Substitutions in an antibody Fv against a Fis family transcriptional regulator

The target was a Fis family transcriptional regulator from Alteromonadales.

Target sequence: MRKSDKKLDNQIVKALTQVCHSALEDIDGFEWLTHTVNFDNFPESLKVVCIFDRNAKLAHYLKSDNKDSLTLMITKSLVDIGVELKNAQNQIELDSEENCTLYHGGNWRKRLA

Starting Fv, numbered sequentially along each chain: VH: QVQLQESGPGLVKPSETLSLTCTVSGFSILKDFWHWVRQAPGKGLEWLGVILEGRYVFYNTPFTSRLTISVDTSKNQFSLKLSSVTAADTAVYYCAREDSSDGAHWGQGTLVTVSS VL: EIVLTQSPDFQSVTPKEKVTITCRASQSVSSNLHWYQQKPDQSPKLLIKHASELLSGIPSRFSGSGSGTDFTLTINSLEAEDAATYYCQQSYEIPYTFGQGTKLEIK

All structures and outcomes described here were predicted by computer, and none has been tested by experiment.

The first variant, VH Tyr56Gln, was predicted to be severely damaging relative to the starting design, which remained the incumbent, or best design so far. In CDR-H2, the tyrosine had rested against target Leu62 and Leu94 and formed a hydrogen bond to the backbone of Leu94. With glutamine, no reliable binding pose emerged. An amide can form hydrogen bonds, but it probably could not replace a broad ring lying against leucines.

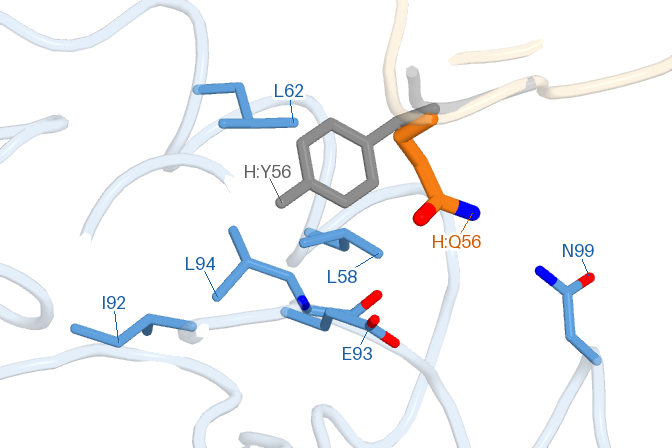
VH Tyr56Gln, laid onto the incumbent's pose, is shown with the old side chain in gray, the new in orange, and target Leu58, Leu62 and Leu94 in blue. Only one of the repeated predictions is pictured each time, with dashes for its possible hydrogen bonds; the description keeps to bonds found in a majority of the models.

VH Tyr56Asn also brought a large predicted loss, and the placement of the Fv was again uncertain. Asparagine is shorter than glutamine, and was presumably no better able to cover the target leucines while reaching the backbone of the strand.

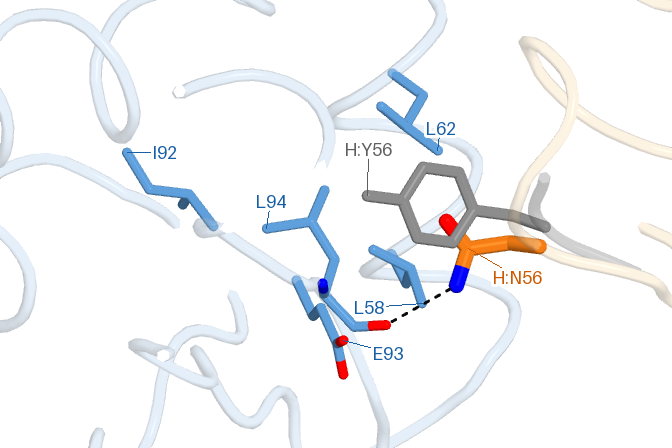
VH Tyr56Asn is shown with target Leu58, Leu62 and Leu94.

The combination VH Tyr56Met + VH Tyr59Ile + VL Glu93Leu + VL Ile94Tyr was predicted to be highly damaging. Besides removing VH Tyr56, it replaced VH Tyr59, which had lain against target Tyr103, and VL Glu93 and Ile94, which had respectively grazed target Ala56 and packed against Ala59. No dependable complex was obtained, and the loss could not be assigned to any one substitution.

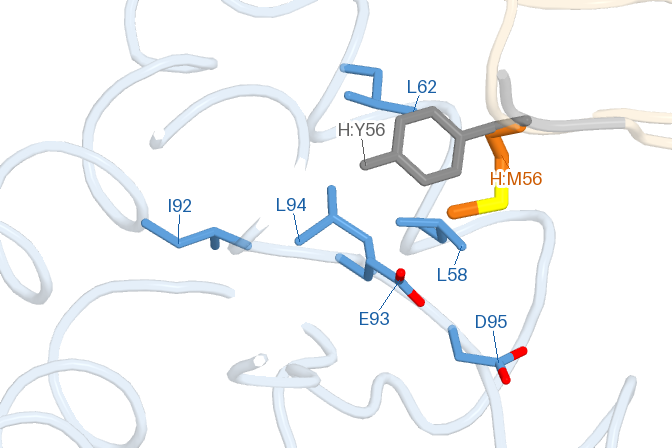
VH Tyr56Met is laid onto the incumbent's pose beside target Leu58, Leu62 and Leu94.

VL Ile94Val gave a predicted gain and became the incumbent. The isoleucine in CDR-L3 had packed against target Ala59; valine kept that contact and added target Asn55. Elsewhere, VL Glu93 settled against target Ala56 and VH Glu53 against target Lys67, while VH Leu52 lost contact with target Ala59. Valine retains the branched, nonpolar shape with one carbon fewer, which may have let the loop sit closer to the target helix.

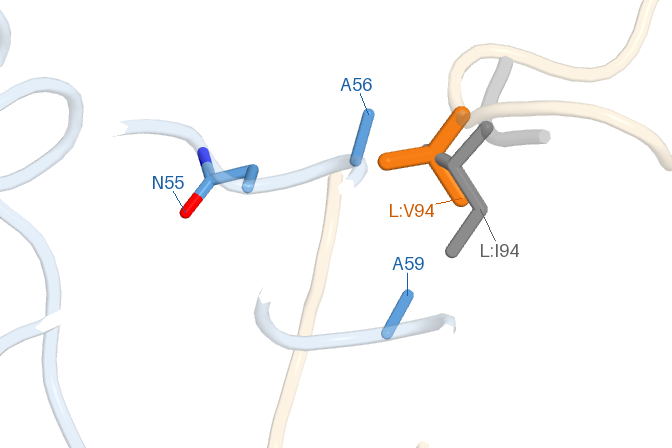
VL Ile94Val is shown with target Asn55, Ala56 and Ala59.

For VH Arg55Asn + VH Phe58Trp + VH Tyr59Trp + VL Val94His, the prediction was a large loss. VH Arg55 had been hydrogen-bonded to the backbone of target Gln89 and Ile92, and VH Phe58 had covered target Asn55, Leu58 and Ala59, on the helix also met by VL Val94. VH Tyr59 had only brushed target Tyr103. The variant could not be placed with confidence. A shortened hydrogen-bond donor and added bulk against the helix were both plausible causes.

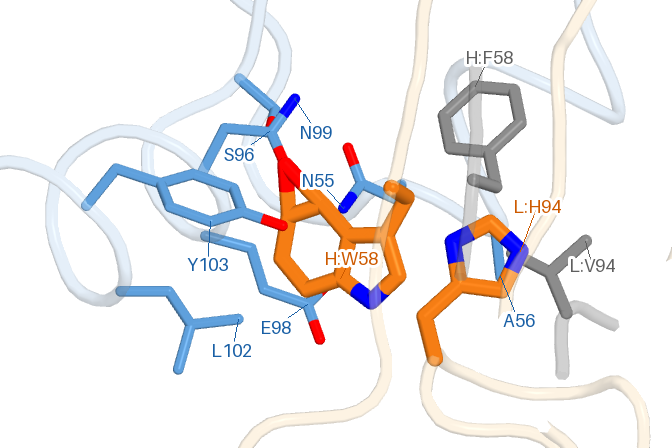
VH Phe58Trp + VL Val94His is shown with target Asn55, Ala56, Leu102 and Tyr103.

VL Glu93Tyr was predicted to be strongly damaging. Tyrosine lay against target Ala56 as glutamate had, but VL Val94 lost its contact with target Asn55, and VH Glu53 its packing against target Lys67. Both contacts had arrived with the valine, so the bulky ring may have undone that closer fit.

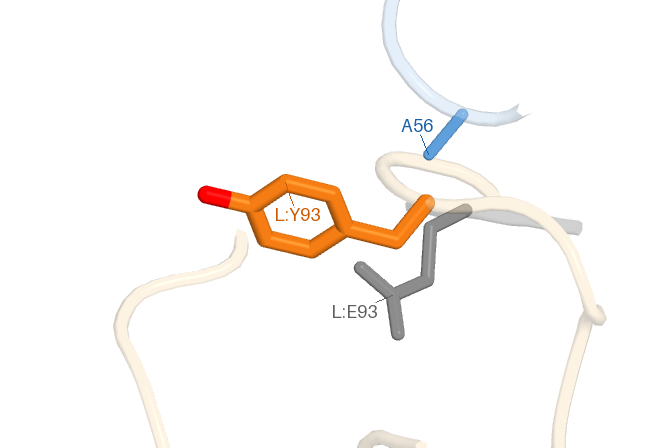
VL Glu93Tyr is shown with target Ala56.

A large predicted loss followed VH Tyr56Val. The contacts of the tyrosine with target Leu62 and Leu94 gave way to an undefined pose. Valine is chemically suited to leucines, but it is short and its side chain cannot form a hydrogen bond, which suggested that nonpolar character alone was insufficient here.

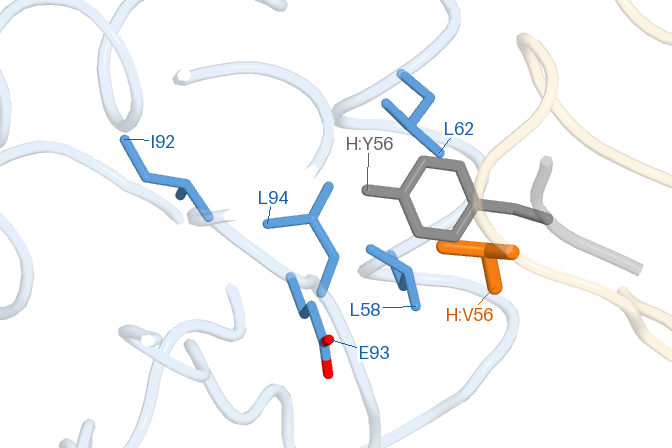
VH Tyr56Val is shown with target Leu58, Leu62 and Leu94.

VH Asp32Gly + VH Leu52Ile + VL Leu55Val + VL Ser91Gly was predicted to be tolerated, and the incumbent was kept. VH position 32 and VL position 55 had no persistent contact with the target before or after. VH Ile52 preserved the packing against target Leu62, and VL Gly91 made a backbone hydrogen bond to target Lys63, which serine had only grazed. VH Phe33 gained contact with target Leu62 and VH Thr64 with target Leu102, while VH Glu53 ceased to pack against target Lys67. The new contacts brought no net advantage.

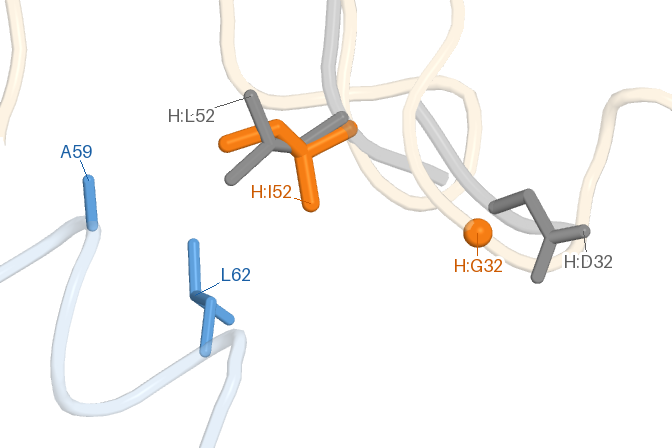
VH Leu52Ile + VH Asp32Gly is shown with target Ala59 and Leu62.

VH Phe33Tyr was predicted to be highly advantageous, and joined VL Val94 in the incumbent. Either ring at this CDR-H1 position packed against target Lys63, whose long aliphatic stem suits an aromatic face. The framework residue VH Thr64 gained a backbone hydrogen bond to target Tyr103, while VH Glu53 lost its packing against target Lys67 but kept their salt bridge. The added hydroxyl showed no hydrogen bond to the target, so the local contacts did not explain the size of the gain.

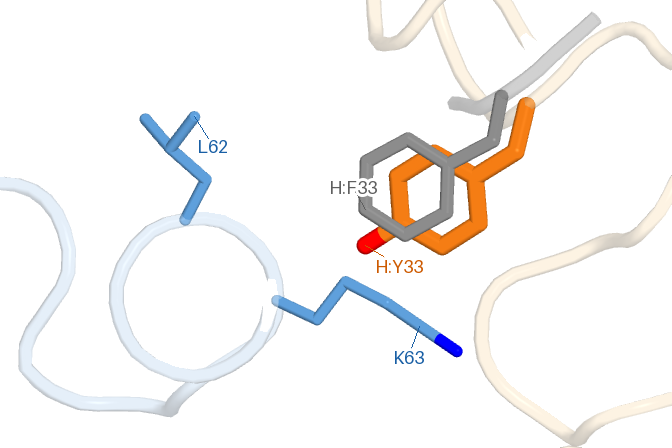
VH Phe33Tyr is shown with target Leu62 and Lys63.

Made on its own, VH Leu52Ile produced a large predicted loss. Leucine had packed against target Leu62, whereas isoleucine scarcely reached it. New polar contacts with target Lys63, from VH Tyr33, VH Asp102 and VL Ser91, did not compensate. Branching nearer the backbone may have spoiled the fit, but the same substitution had been tolerated among others when VH position 33 was phenylalanine, so its cost appeared to depend on context.

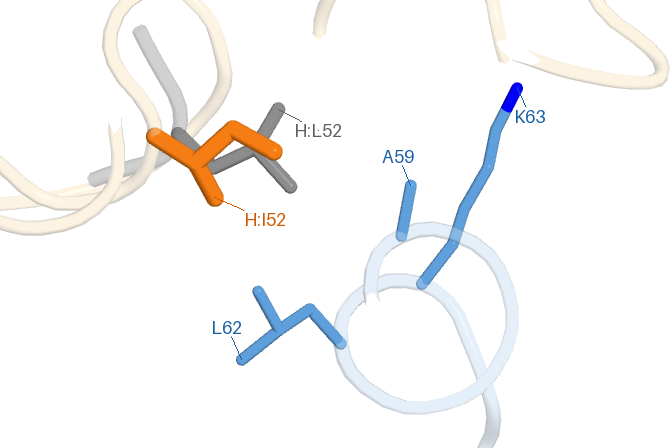
VH Leu52Ile is shown with target Ala59, Leu62 and Lys63.

VH Leu30Ser was predicted to be neutral and was not retained. Neither residue at this CDR-H1 position engaged the target steadily, which probably explained why exchanging a nonpolar side chain for a small polar one mattered so little.

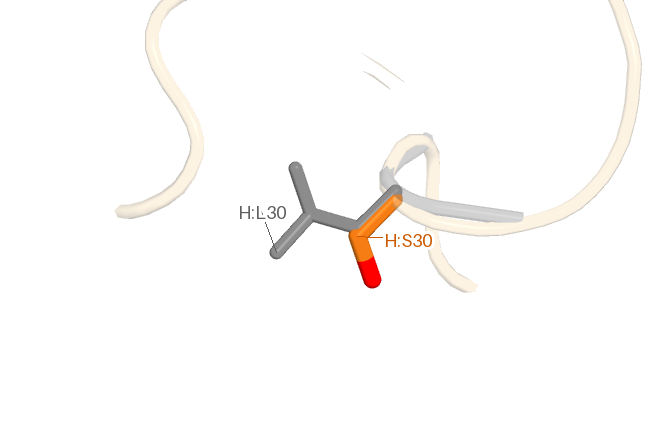
VH Leu30Ser is shown, with no target residue near enough to be drawn.

With VH Tyr33Arg + VH Glu53Pro + VH Phe58Ala + VL Tyr96Gly, the predicted loss was large. The substitutions removed the VH Tyr33 ring and the VL Tyr96 hydrogen bond from target Lys63, the acidic partner of target Lys67, and the phenyl ring spanning target Asn55, Leu58, Ala59 and Leu62. No credible pose remained. An arginine near the target lysines may have added repulsion, although the effects could not be separated.

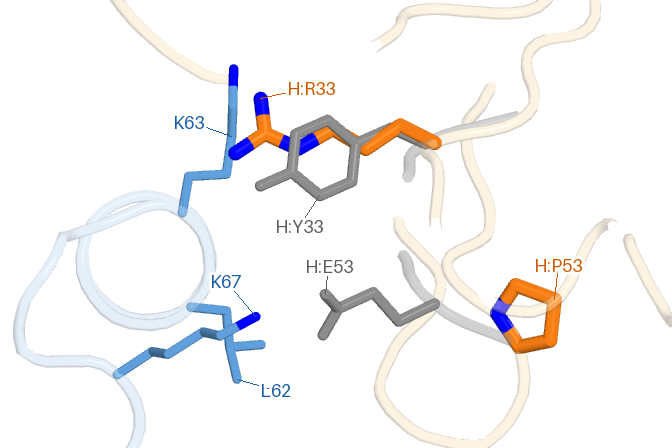
VH Tyr33Arg + VH Glu53Pro is laid onto the incumbent's pose beside target Leu62, Lys63 and Lys67.

VH Tyr33Val + VH Arg55Tyr + VH Tyr56Arg + VH Tyr59Lys was likewise predicted to be severely damaging. The original residues had supplied packing against target Lys63, Leu62 and Leu94, hydrogen bonds to the target backbone at Gln89, Ile92 and Leu94, and a glancing contact with target Tyr103. The complex became poorly defined, perhaps because so much of the VH contact surface changed at once.

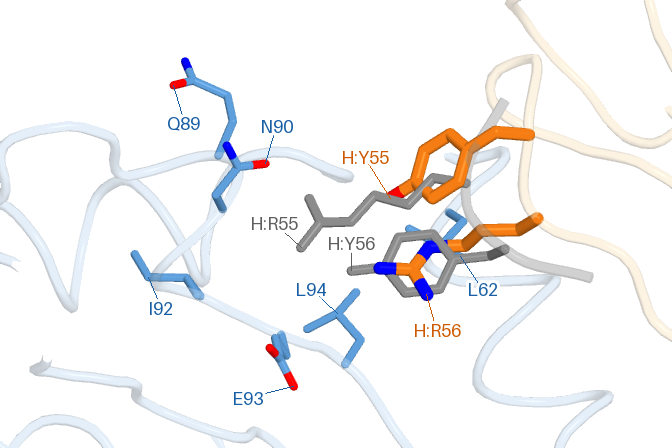
VH Tyr56Arg + VH Arg55Tyr is shown with target Leu62, Gln89, Ile92 and Leu94.

VL Tyr96Leu was predicted to be tolerated, without displacing the incumbent. The tyrosine in CDR-L3 had formed a hydrogen bond to target Lys63, and leucine made no lasting contact. That bond was apparently dispensable, possibly because the lysine had other partners, including VH Glu98.

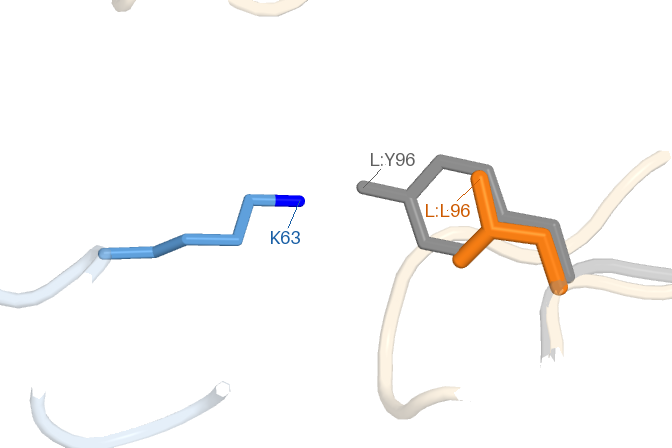
VL Tyr96Leu is shown with target Lys63.

VH Leu52Gln + VL Glu53Thr + VL Leu55Val + VL Ser91Gly led to a predicted loss. VH Gln52 only skimmed target Ala59, Leu62 and Lys63, where leucine had packed against Leu62. The CDR-L2 positions, VL 53 and 55, still lacked steady contacts, and VL position 91 stayed at the fringe of target Lys63, although VL Tyr92 gained packing against target His60. A polar amide beside a target leucine was a likely liability, but it was not tested alone.

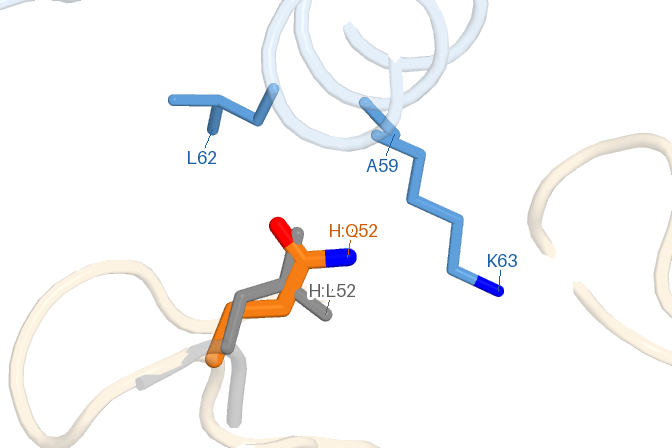
VH Leu52Gln is shown with target Ala59, Leu62 and Lys63.

VH Glu53Asp was predicted to be damaging. Aspartate maintained the salt bridge from CDR-H2 to target Lys67, but the backbone hydrogen bond between VH Thor64 and target Tyr103 disappeared. Holding the same charge pair with a shorter side chain may have required a small shift that was felt across the interface.

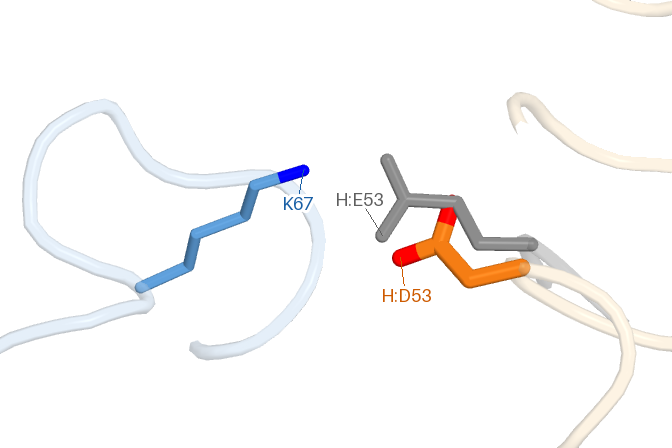
VH Glu53Asp is shown with target Lys67.

VH Phe58Tyr resulted in a large predicted loss. Phenylalanine had fitted against target Asn55, Leu58, Ala59 and Leu62, whereas the tyrosine variant had no trustworthy pose. This largely nonpolar site probably offered a hydroxyl too little room or no suitable partner. The same chemical change had been favored at VH position 33, where the ring lay against a flexible lysine.

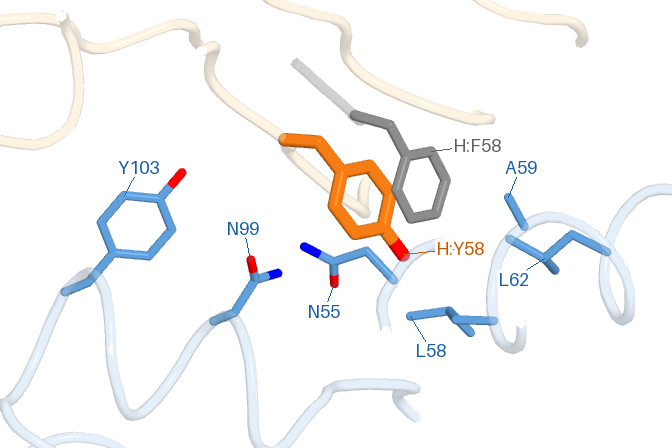
VH Phe58Tyr is shown with target Asn55, Leu58, Ala59 and Leu62.

VH Glu53Asp + VH Asp102Ala + VL Ser30Tyr + VL Ser91Gly was predicted to be advantageous and became the incumbent. VH Asp53 kept the salt bridge to target Lys67, and VL Gly91, like serine, only brushed target Lys63. VH position 102 in CDR-H3 and VL position 30 in CDR-L1 had no steady contacts before or after. VL Tyr92 gained packing against target His60, as it had in one of the two earlier variants containing VL Gly91, so glycine may have helped CDR-L3 adjust. Because VH Glu53Asp alone had been unfavorable, its companions appeared to offset or alter its effect, but none could be credited individually.

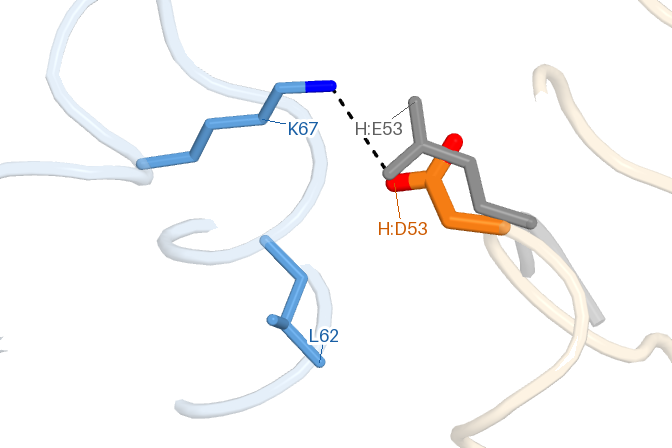
VH Glu53Asp is shown with target Leu62 and Lys67.

This variant was the best design overall, with a large predicted gain over the start. It carried VH Phe33Tyr + VH Glu53Asp + VH Asp102Ala + VL Ser30Tyr + VL Ser91Gly + VL Ile94Val.

Final Fv: VH: QVQLQESGPGLVKPSETLSLTCTVSGFSILKDYWHWVRQAPGKGLEWLGVILDGRYVFYNTPFTSRLTISVDTSKNQFSLKLSSVTAADTAVYYCAREDSSAGAHWGQGTLVTVSS VL: EIVLTQSPDFQSVTPKEKVTITCRASQSVYSNLHWYQQKPDQSPKLLIKHASELLSGIPSRFSGSGSGTDFTLTINSLEAEDAATYYCQQGYEVPYTFGQGTKLEIK

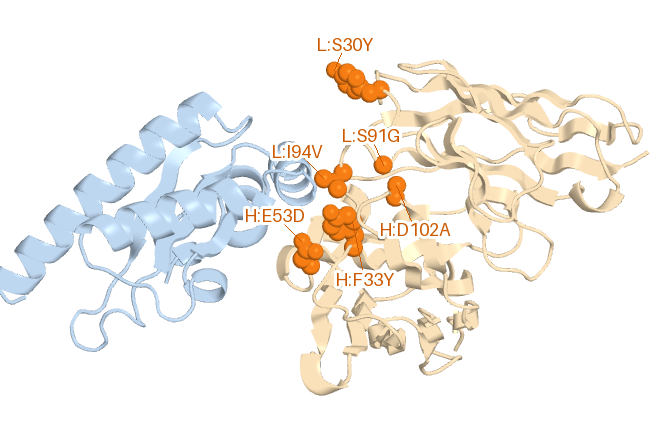
The final complex is shown with the target in pale blue, the Fv in pale orange, and the side chains that differ from the start as orange spheres.

Taken together, the predictions favored a binder whose CDR-H2 covered the nonpolar surface formed by target Leu58, Ala59, Leu62 and Leu94. This called for tyrosine at VH position 56, combining a ring with a hydrogen bond to the target backbone, an unsubstituted phenyl ring at VH position 58, and preferably leucine at VH position 52. Around this core, they favored tyrosine at VH position 33 against target Lys63 and a compact valine at VL position 94 against target Asn55 and Ala59. The best model also paired VH Glu98 with target Lys63, an acid at VH position 53 with target Lys67, and VH Arg55 with the target backbone, although the need for these charges was never tested in isolation.

The predictions argued against amides or valine at VH position 56, a ring hydroxyl at VH position 58, and a bulky tyrosine at VL position 93. Isoleucine at VH position 52 and aspartate at VH position 53 were acceptable only in particular combinations, whereas VH position 30 and VL position 96 each accepted a quite different side chain at little predicted cost.